User: A lone tryptophan sits among lysines and hydrophobic side chains at this site on a bacterial molybdenum cofactor carrier.

The target is: MKIISGGQTGVDRAALDMAMECGMTYGGYIPQGRKAEDGRLSEKYNNLIELNETDYKIRTELNVVESDATLILYAGLLFGGTLLTKDFAIKNNKPYLCINLRKEKPNPTKQIKKWLEIVQPETLNIAGPRESSHIGIYEKSKALLREVFKLMFEH

The starting minibinder is: MDEIEEFLKSRGVVYFEEDENGFYDAYLADGTKYLFMLPDDTVTIPKHKAEVVLLNGKFYYFAKI

Co-folded model of the target and the binder:
């Protein structure tokens, strides 16, 4: 399974970092200039496709369309660019799963695992809010994705 | 007896239980496992990956795991 994201802080960055940590194939479309809220995205993320477009919405829809399914991690309310990602998945008839990290099913890892076992995506887009929209979302997302990816891969 | 139990029996389900997240794990006699869940606006599954059934006026997913 290949992991893609838009390279933004928060959930996007957690997805790339956990894919790298777990030795998984990663990618994704990013805006012109490797743009993110913390500045130019580090060159260590070397499997990304830089678009000739600066608008975050363009790369966000492209990551939905170019994936088989989208996993959305959020906290509290689903709004802004994260809600837009869900709307793009619906518009393009792509499977999605939304996980509210504050409004917990007792085992979100198991829910994600069961969904992935059914959907079996070759390419999974992972999306959610940027760090400035929810402080701590990067670390929460990494912790959850570590559990999910560990369960999918035996050493 | 409700339509859910009758449906599961008609598919050969011999045992089912609710997990800690409120999803149902359904088991056939040969150990084959299915997920049985109420859909909402937070999740979608491709139509070719799941049977969609109308039970007690609500749509459910029934999908092999």
């Amino acid at each position: 399974m290949k992991i893609i994201s838009g390279g933004q802080t928060g959930v996007d960055r957690a997805a790339l970092d956990m894919a790298m940590e777990c030795g998984m194939t990663y990618g994704g479309y990013i805006p012109q200039g490797r743009k993110a809220e913390d500045g130019r995205l580090s060159e260590k993320y070397n499997n990304l496709i830089e678009l000739n477009e600066t608008d975050y919405k363009i790369r966000t829809e492209l990551n939905v369309v170019e994936s088989d399914a989208t996993l959305i991690l959020y906290a509290g309310l689903l709004f802004g660019g994260t809600l837009l990602t869900k709307d793009f998945a619906i518009k393009n008839n792509k499977p999605y799963l939304c996980i509210n990290l504050r409004k917990e099913k007792p085992n979100p890892t198991k829910q994600i695992k069961k969904w992935l076992e059914i959907v079996q995506p070759e390419t999974l887009n992972i999306a959610g809010p940027r760090e400035s929209s929810h402080i701590g979302i990067y670390e929460k997302s990494k912790a959850l994705l570590r559990e999910v990816f560990k369960l999918m891969f035996e050493h | 007896m409700d339509e859910i139990e009758e449906f599961l029996k008609s598919r050969g389900v011999v045992y089912f239980e609710e997990d800690e997240n409120g999803f149902y794990d359904a088991y056939l006699a040969d150990g084959t496992k299915y997920l049985f869940m109420l859909p909402d606006d937070t999740v979608t599954i491709p139509k070719h990956k799941a049977e969609v059934v109308l039970l007690n006026g609500k749509f459910y997913y029934f999908a092999k795991i």

How do they meet?

Expert: All structures and outcomes here come from computation, with no experiment behind them. Binder loop 41–46 runs along target strand Y96–C98 and touches that tryptophan, W115, whose helix also presents K114 and I118. Each round compares a binder variant with the reference, the best design so far, and only improvements carry forward.

User: Is K to W at position 49 favourable or unfavourable for binding?

Expert: Unfavourable, in the prediction. This loop lysine only grazes target I118, V119 and Q120. With tryptophan the binder cannot be placed reliably, perhaps because the bulky ring fits poorly there.

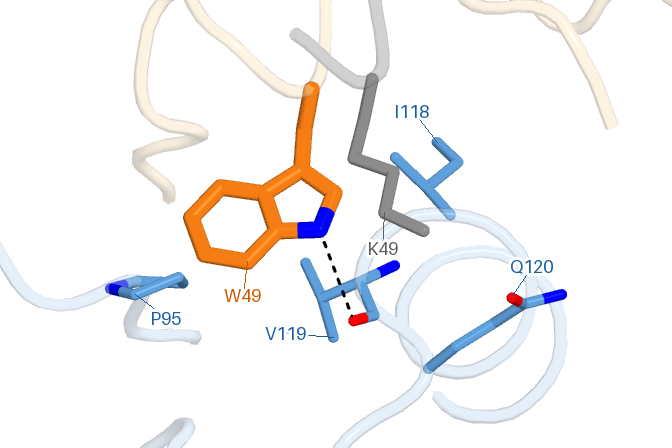
K to W at position 49 (old side chain gray, new orange), near target I118, V119 and Q120 (blue). Throughout, dashed lines are the polar contacts of just the one model drawn; some don't hold up in repeat predictions, and the text doesn't count them.

User: How would you categorise A to E at position 63?

Expert: As affinity-reducing, by prediction. The alanine, on the fifth strand, rests against target I118, and the variant has no dependable pose. Pressing a larger, charged group against a hydrophobic side chain is probably costly.

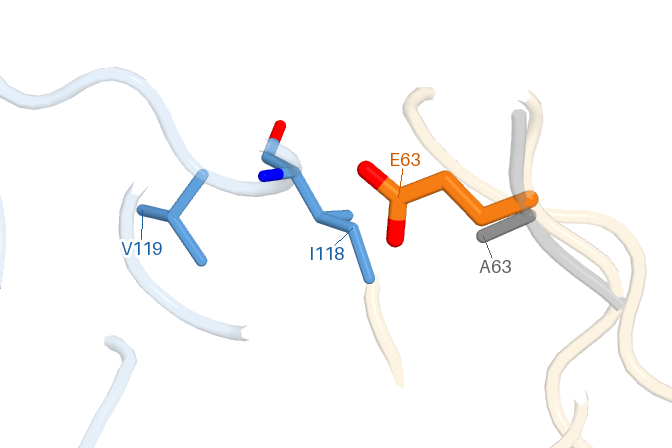
A to E at position 63, overlaid on the reference pose beside target I118 and V119.

User: Can T to I at position 44 be regarded as beneficial?

Expert: No, it is predicted to be detrimental. This loop threonine makes backbone hydrogen bonds to target Y96 and W115, while its side chain touches Y96 and bonds to that residue's backbone. Isoleucine leaves the placement uncertain, plausibly because it lacks the hydroxyl.

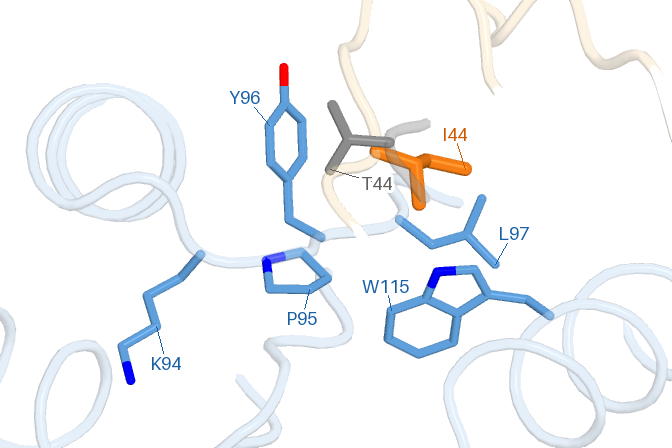
T to I at position 44, near target Y96 and W115.

User: How would binding shift with I to V at position 45?

Expert: It is expected to strengthen, and this variant becomes the reference. The loop isoleucine touches target I118; valine touches both I118 and V119. Being one carbon smaller may let it settle more snugly.

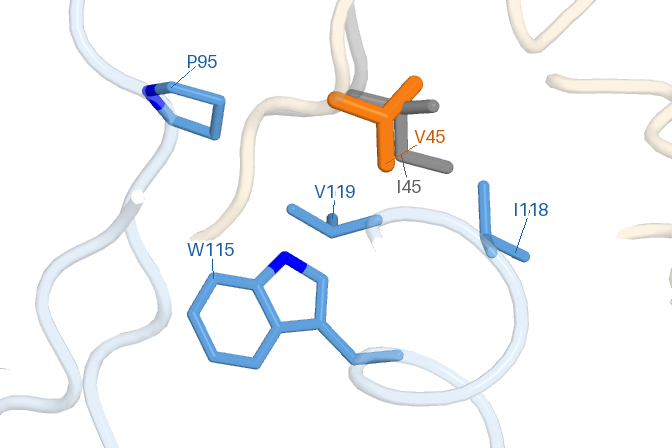
I to V at position 45, facing target I118 and V119.

User: Is F to I at position 23 favourable or unfavourable?

Expert: Favourable, as modelled, so the swap joins V45 in the reference. On the second strand, phenylalanine lies against target K105 and Q111, whereas isoleucine meets K114. The compact branched group may suit the hydrocarbon stem of that lysine.

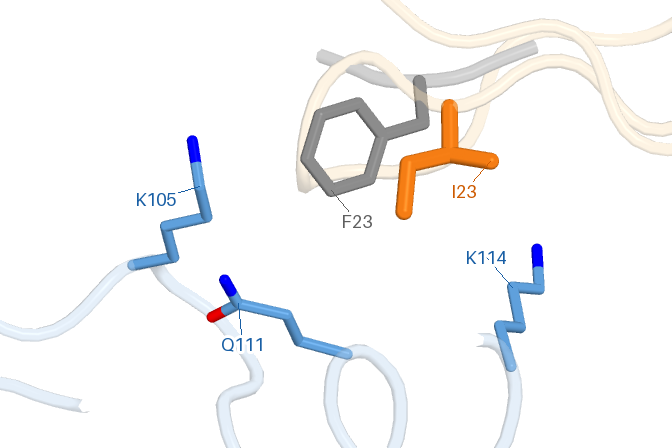
F to I at position 23, among target K105, Q111 and K114.

User: How would you class P to A at position 39 with I to L at position 65?

Expert: As strongly affinity-enhancing in the prediction, and both enter the reference. Loop position 39 has no lasting target contact either way, and the terminal residue 65 touches target E117 and I118 before and after. Binder V45 loses target V119. These contacts don't explain the gain, and neither swap can be credited alone.

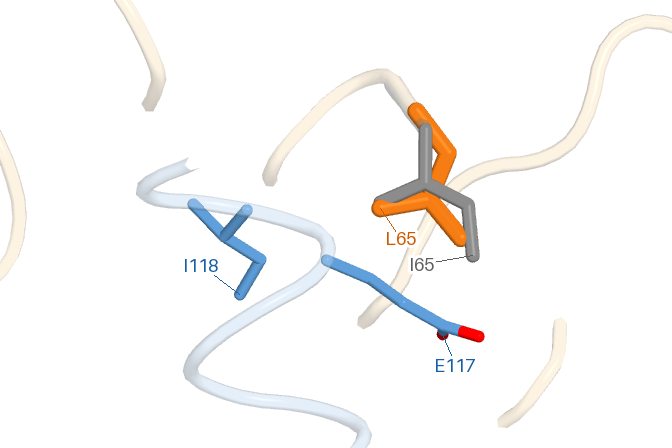
I to L at position 65, beside target E117 and I118.

User: Does T to S at position 42 benefit engagement?

Expert: No, it is computed to be highly detrimental. Both loop residues pair backbones with target C98. Elsewhere, binder D19 stops nestling against target K110, and binder E20 loses target P106 and its hydrogen bond to N107, while binder N21 and V45 gain target P106 and V119 respectively. Removing the methyl may shift how the binder sits.

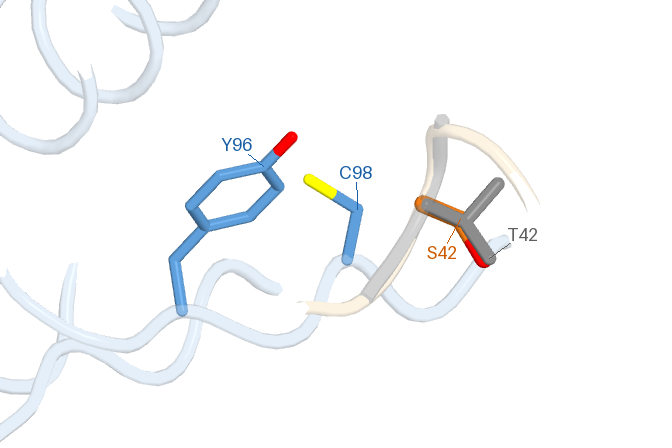
T to S at position 42, near target Y96 and C98.

User: What would K to Y at position 49 with L to M at position 65 do to binding?

Expert: It is predicted to weaken sharply. The reference's K49 hydrogen-bonds to target Q120, but tyrosine finds no stable partner. Methionine keeps target E117 and loses I118. Either loss could matter, despite a salt bridge gained between binder D41 and target K86.

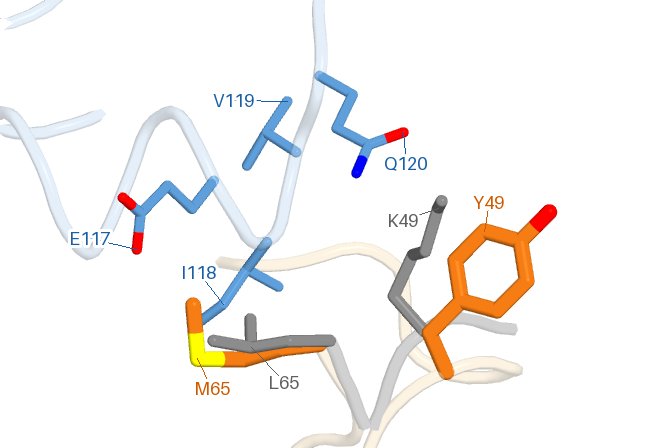
K to Y at position 49 and L to M at position 65, with target E117, I118 and Q120.

User: Is T to P at position 42 with P to M at position 46 favourable or unfavourable?

Expert: Very unfavourable, by prediction. Binder T42 pairs with target C98 and binder P46 rests on target P95 and V119, but the variant has no trustworthy pose. Proline restricts the backbone and lacks an amide hydrogen, so adding one or removing one could upset this loop.

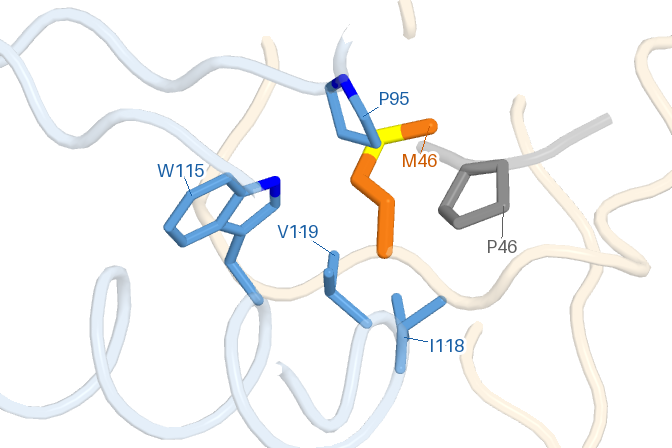
P to M at position 46, overlaid on the reference pose near target P95 and V119.

User: Which category fits D to S at position 19 with L to I at position 65?

Expert: Strongly affinity-reducing, as computed. The first-strand aspartate touches target K110 and forms a salt bridge with K114; uncharged serine hardly reaches either. Isoleucine keeps only target E117. Binder E20 and N21 lose hydrogen bonds to target N107, and binder K33 approaches the like-charged target K114. Lost charge pairing is a plausible cause, though the swaps aren't separated.

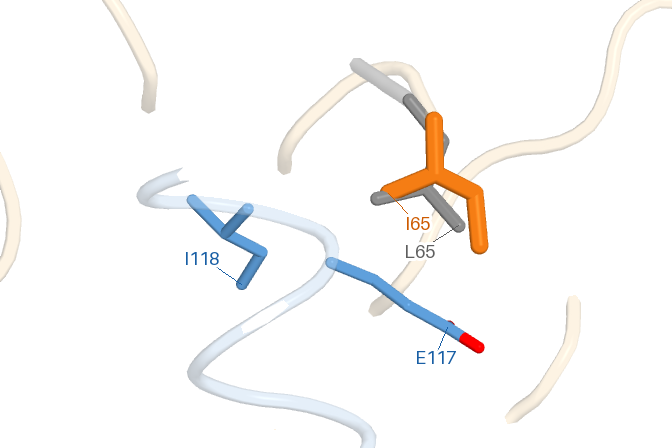
L to I at position 65, beside target E117 and I118.

User: Is V to I at position 43 beneficial?

Expert: No, it is predicted to be inconsequential, so valine stays. Both loop residues lean on target L97, and isoleucine also reaches W115. An extra hydrophobic contact need not improve a design.

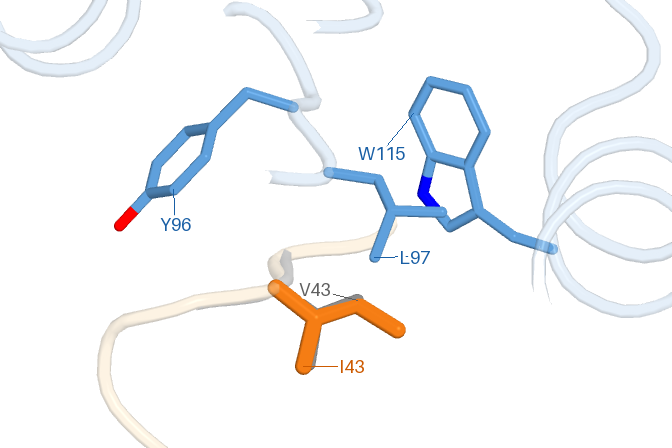
V to I at position 43, near target L97 and W115.

User: How would binding respond to L to F at position 35 with V to K at position 45?

Expert: It is expected to weaken greatly. The third-strand leucine touches target K114 and I118, and the valine also meets I118. No reliable pose emerges for the variant. The ring may crowd this patch, the lysine may bury a charge, or both.

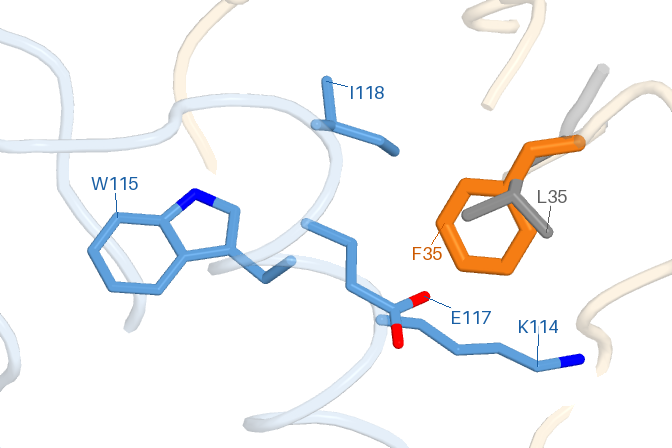
L to F at position 35, facing target K114 and I118.

User: Is T to N at position 42 favourable or unfavourable?

Expert: Neither; it looks neutral in the prediction. Asparagine keeps the backbone bond to target C98 and adds packing against it. Threonine's particular shape therefore seems unnecessary, and serine may simply be too small.

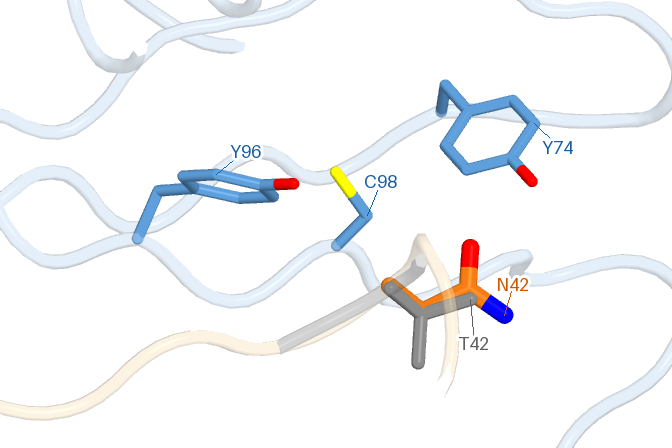
T to N at position 42, near target Y96 and C98.

User: How would you categorise F to L at position 36 with T to S at position 44?

Expert: As affinity-neutral, by prediction. Position 36, on the third strand, has no persistent target contact in either form. Serine preserves threonine's bonds to target Y96 and W115, though binder K49 loses its bond to target Q120. Set against the isoleucine round, this suggests the hydroxyl matters more than the methyl.

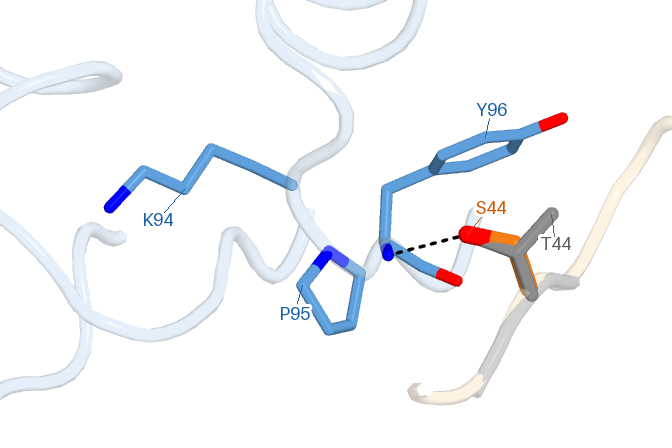
T to S at position 44, beside target P95 and Y96.

User: Can E to R at position 18 with T to S at position 44 be called beneficial?

Expert: No, it is inconsequential as modelled. Serine again keeps threonine's contacts, and the bond to target Q120 again disappears. Neither first-strand residue at 18 steadily touches the target, which may be why reversing the charge is tolerated.

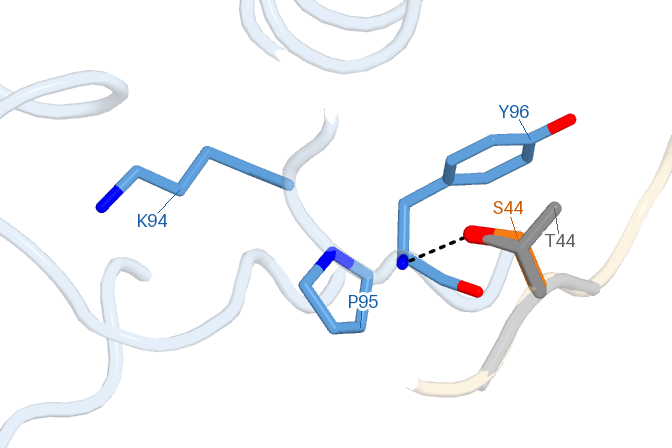
T to S at position 44, with target K94, P95 and Y96.

User: How would binding shift with T to D at position 42?

Expert: It is not expected to shift. Like asparagine, aspartate retains the backbone bond and adds contact with target C98. Its negative charge seems to matter little here.

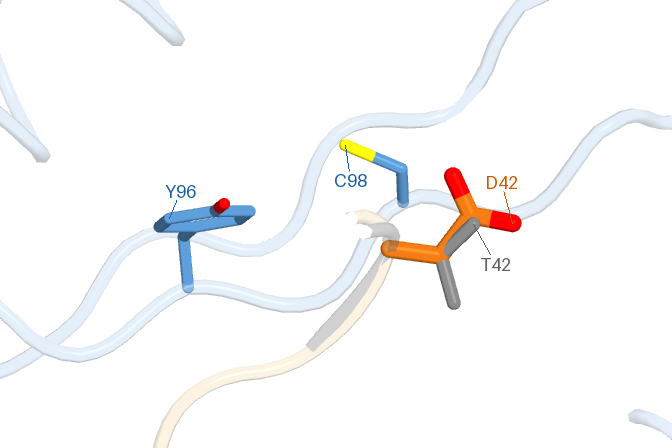
T to D at position 42, near target Y96 and C98.

User: Is T to N at position 42 with T to S at position 44 favourable or unfavourable?

Expert: Neither; the prediction is neutral. The hydrogen bonds to target C98, Y96 and W115 all persist, which probably keeps the loop aligned.

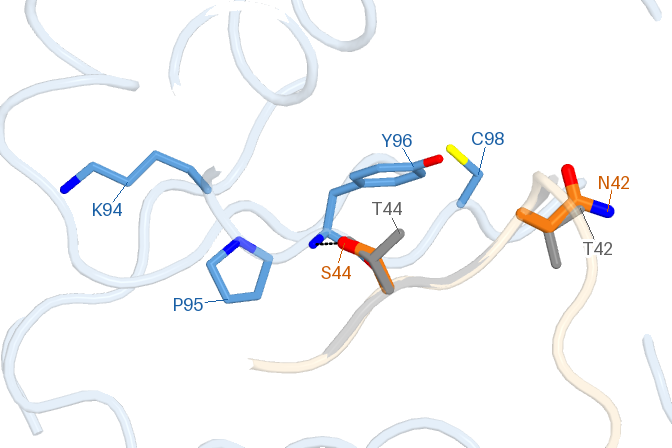
T to N at position 42 and T to S at position 44, along target Y96 and C98.

User: How would you class T to D at position 42 with T to S at position 44?

Expert: As affinity-neutral in the computation, so the reference stands. The same hydrogen bonds remain, and aspartate's added contact with target C98 brings no evident advantage.

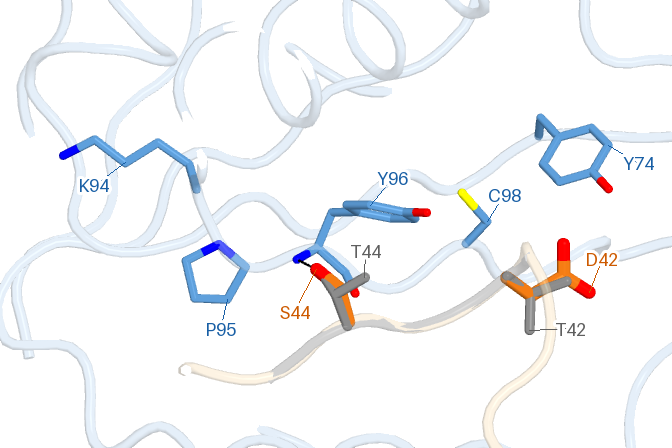
T to D at position 42 and T to S at position 44, along target Y96 and C98.

User: Which design ranks highest overall?

Expert: The one carrying I23, A39, V45 and L65. It is predicted to bind far better than the start, with a confidently modelled interface.

Its sequence is: MDEIEEFLKSRGVVYFEEDENGIYDAYLADGTKYLFMLADDTVTVPKHKAEVVLLNGKFYYFAKL

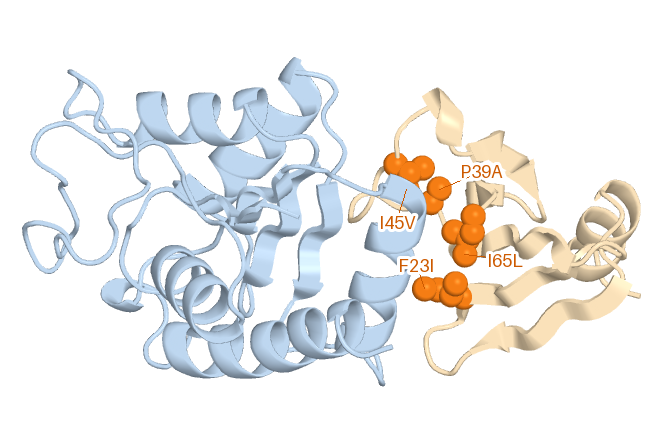
The whole complex, target pale blue and binder pale orange, with side chains that differ from the start as orange spheres.

User: What does this target want from a binder?

Expert: The predictions favour a loop that pairs its backbone with target Y96 and C98. In that loop they accept T, N or D at 42, V or I at 43, and a small hydroxyl-bearing residue at 44, with proline retained at 46.

Around target I118 they favour modest aliphatic side chains: binder L35, V45, A63 and L65. Target K110 and K114 are met by acidic binder D19, E20 and D25, with I23 alongside, while binder K49 reaches target Q120.

They argue against serine at binder position 42, isoleucine at 44, glutamate at 63 and tryptophan at 49. Removing the acid at 19, moving the loop's proline, adding bulk at 35 or placing a charge at 45 also looks risky, although that evidence, like the preference for L65, comes only from paired swaps.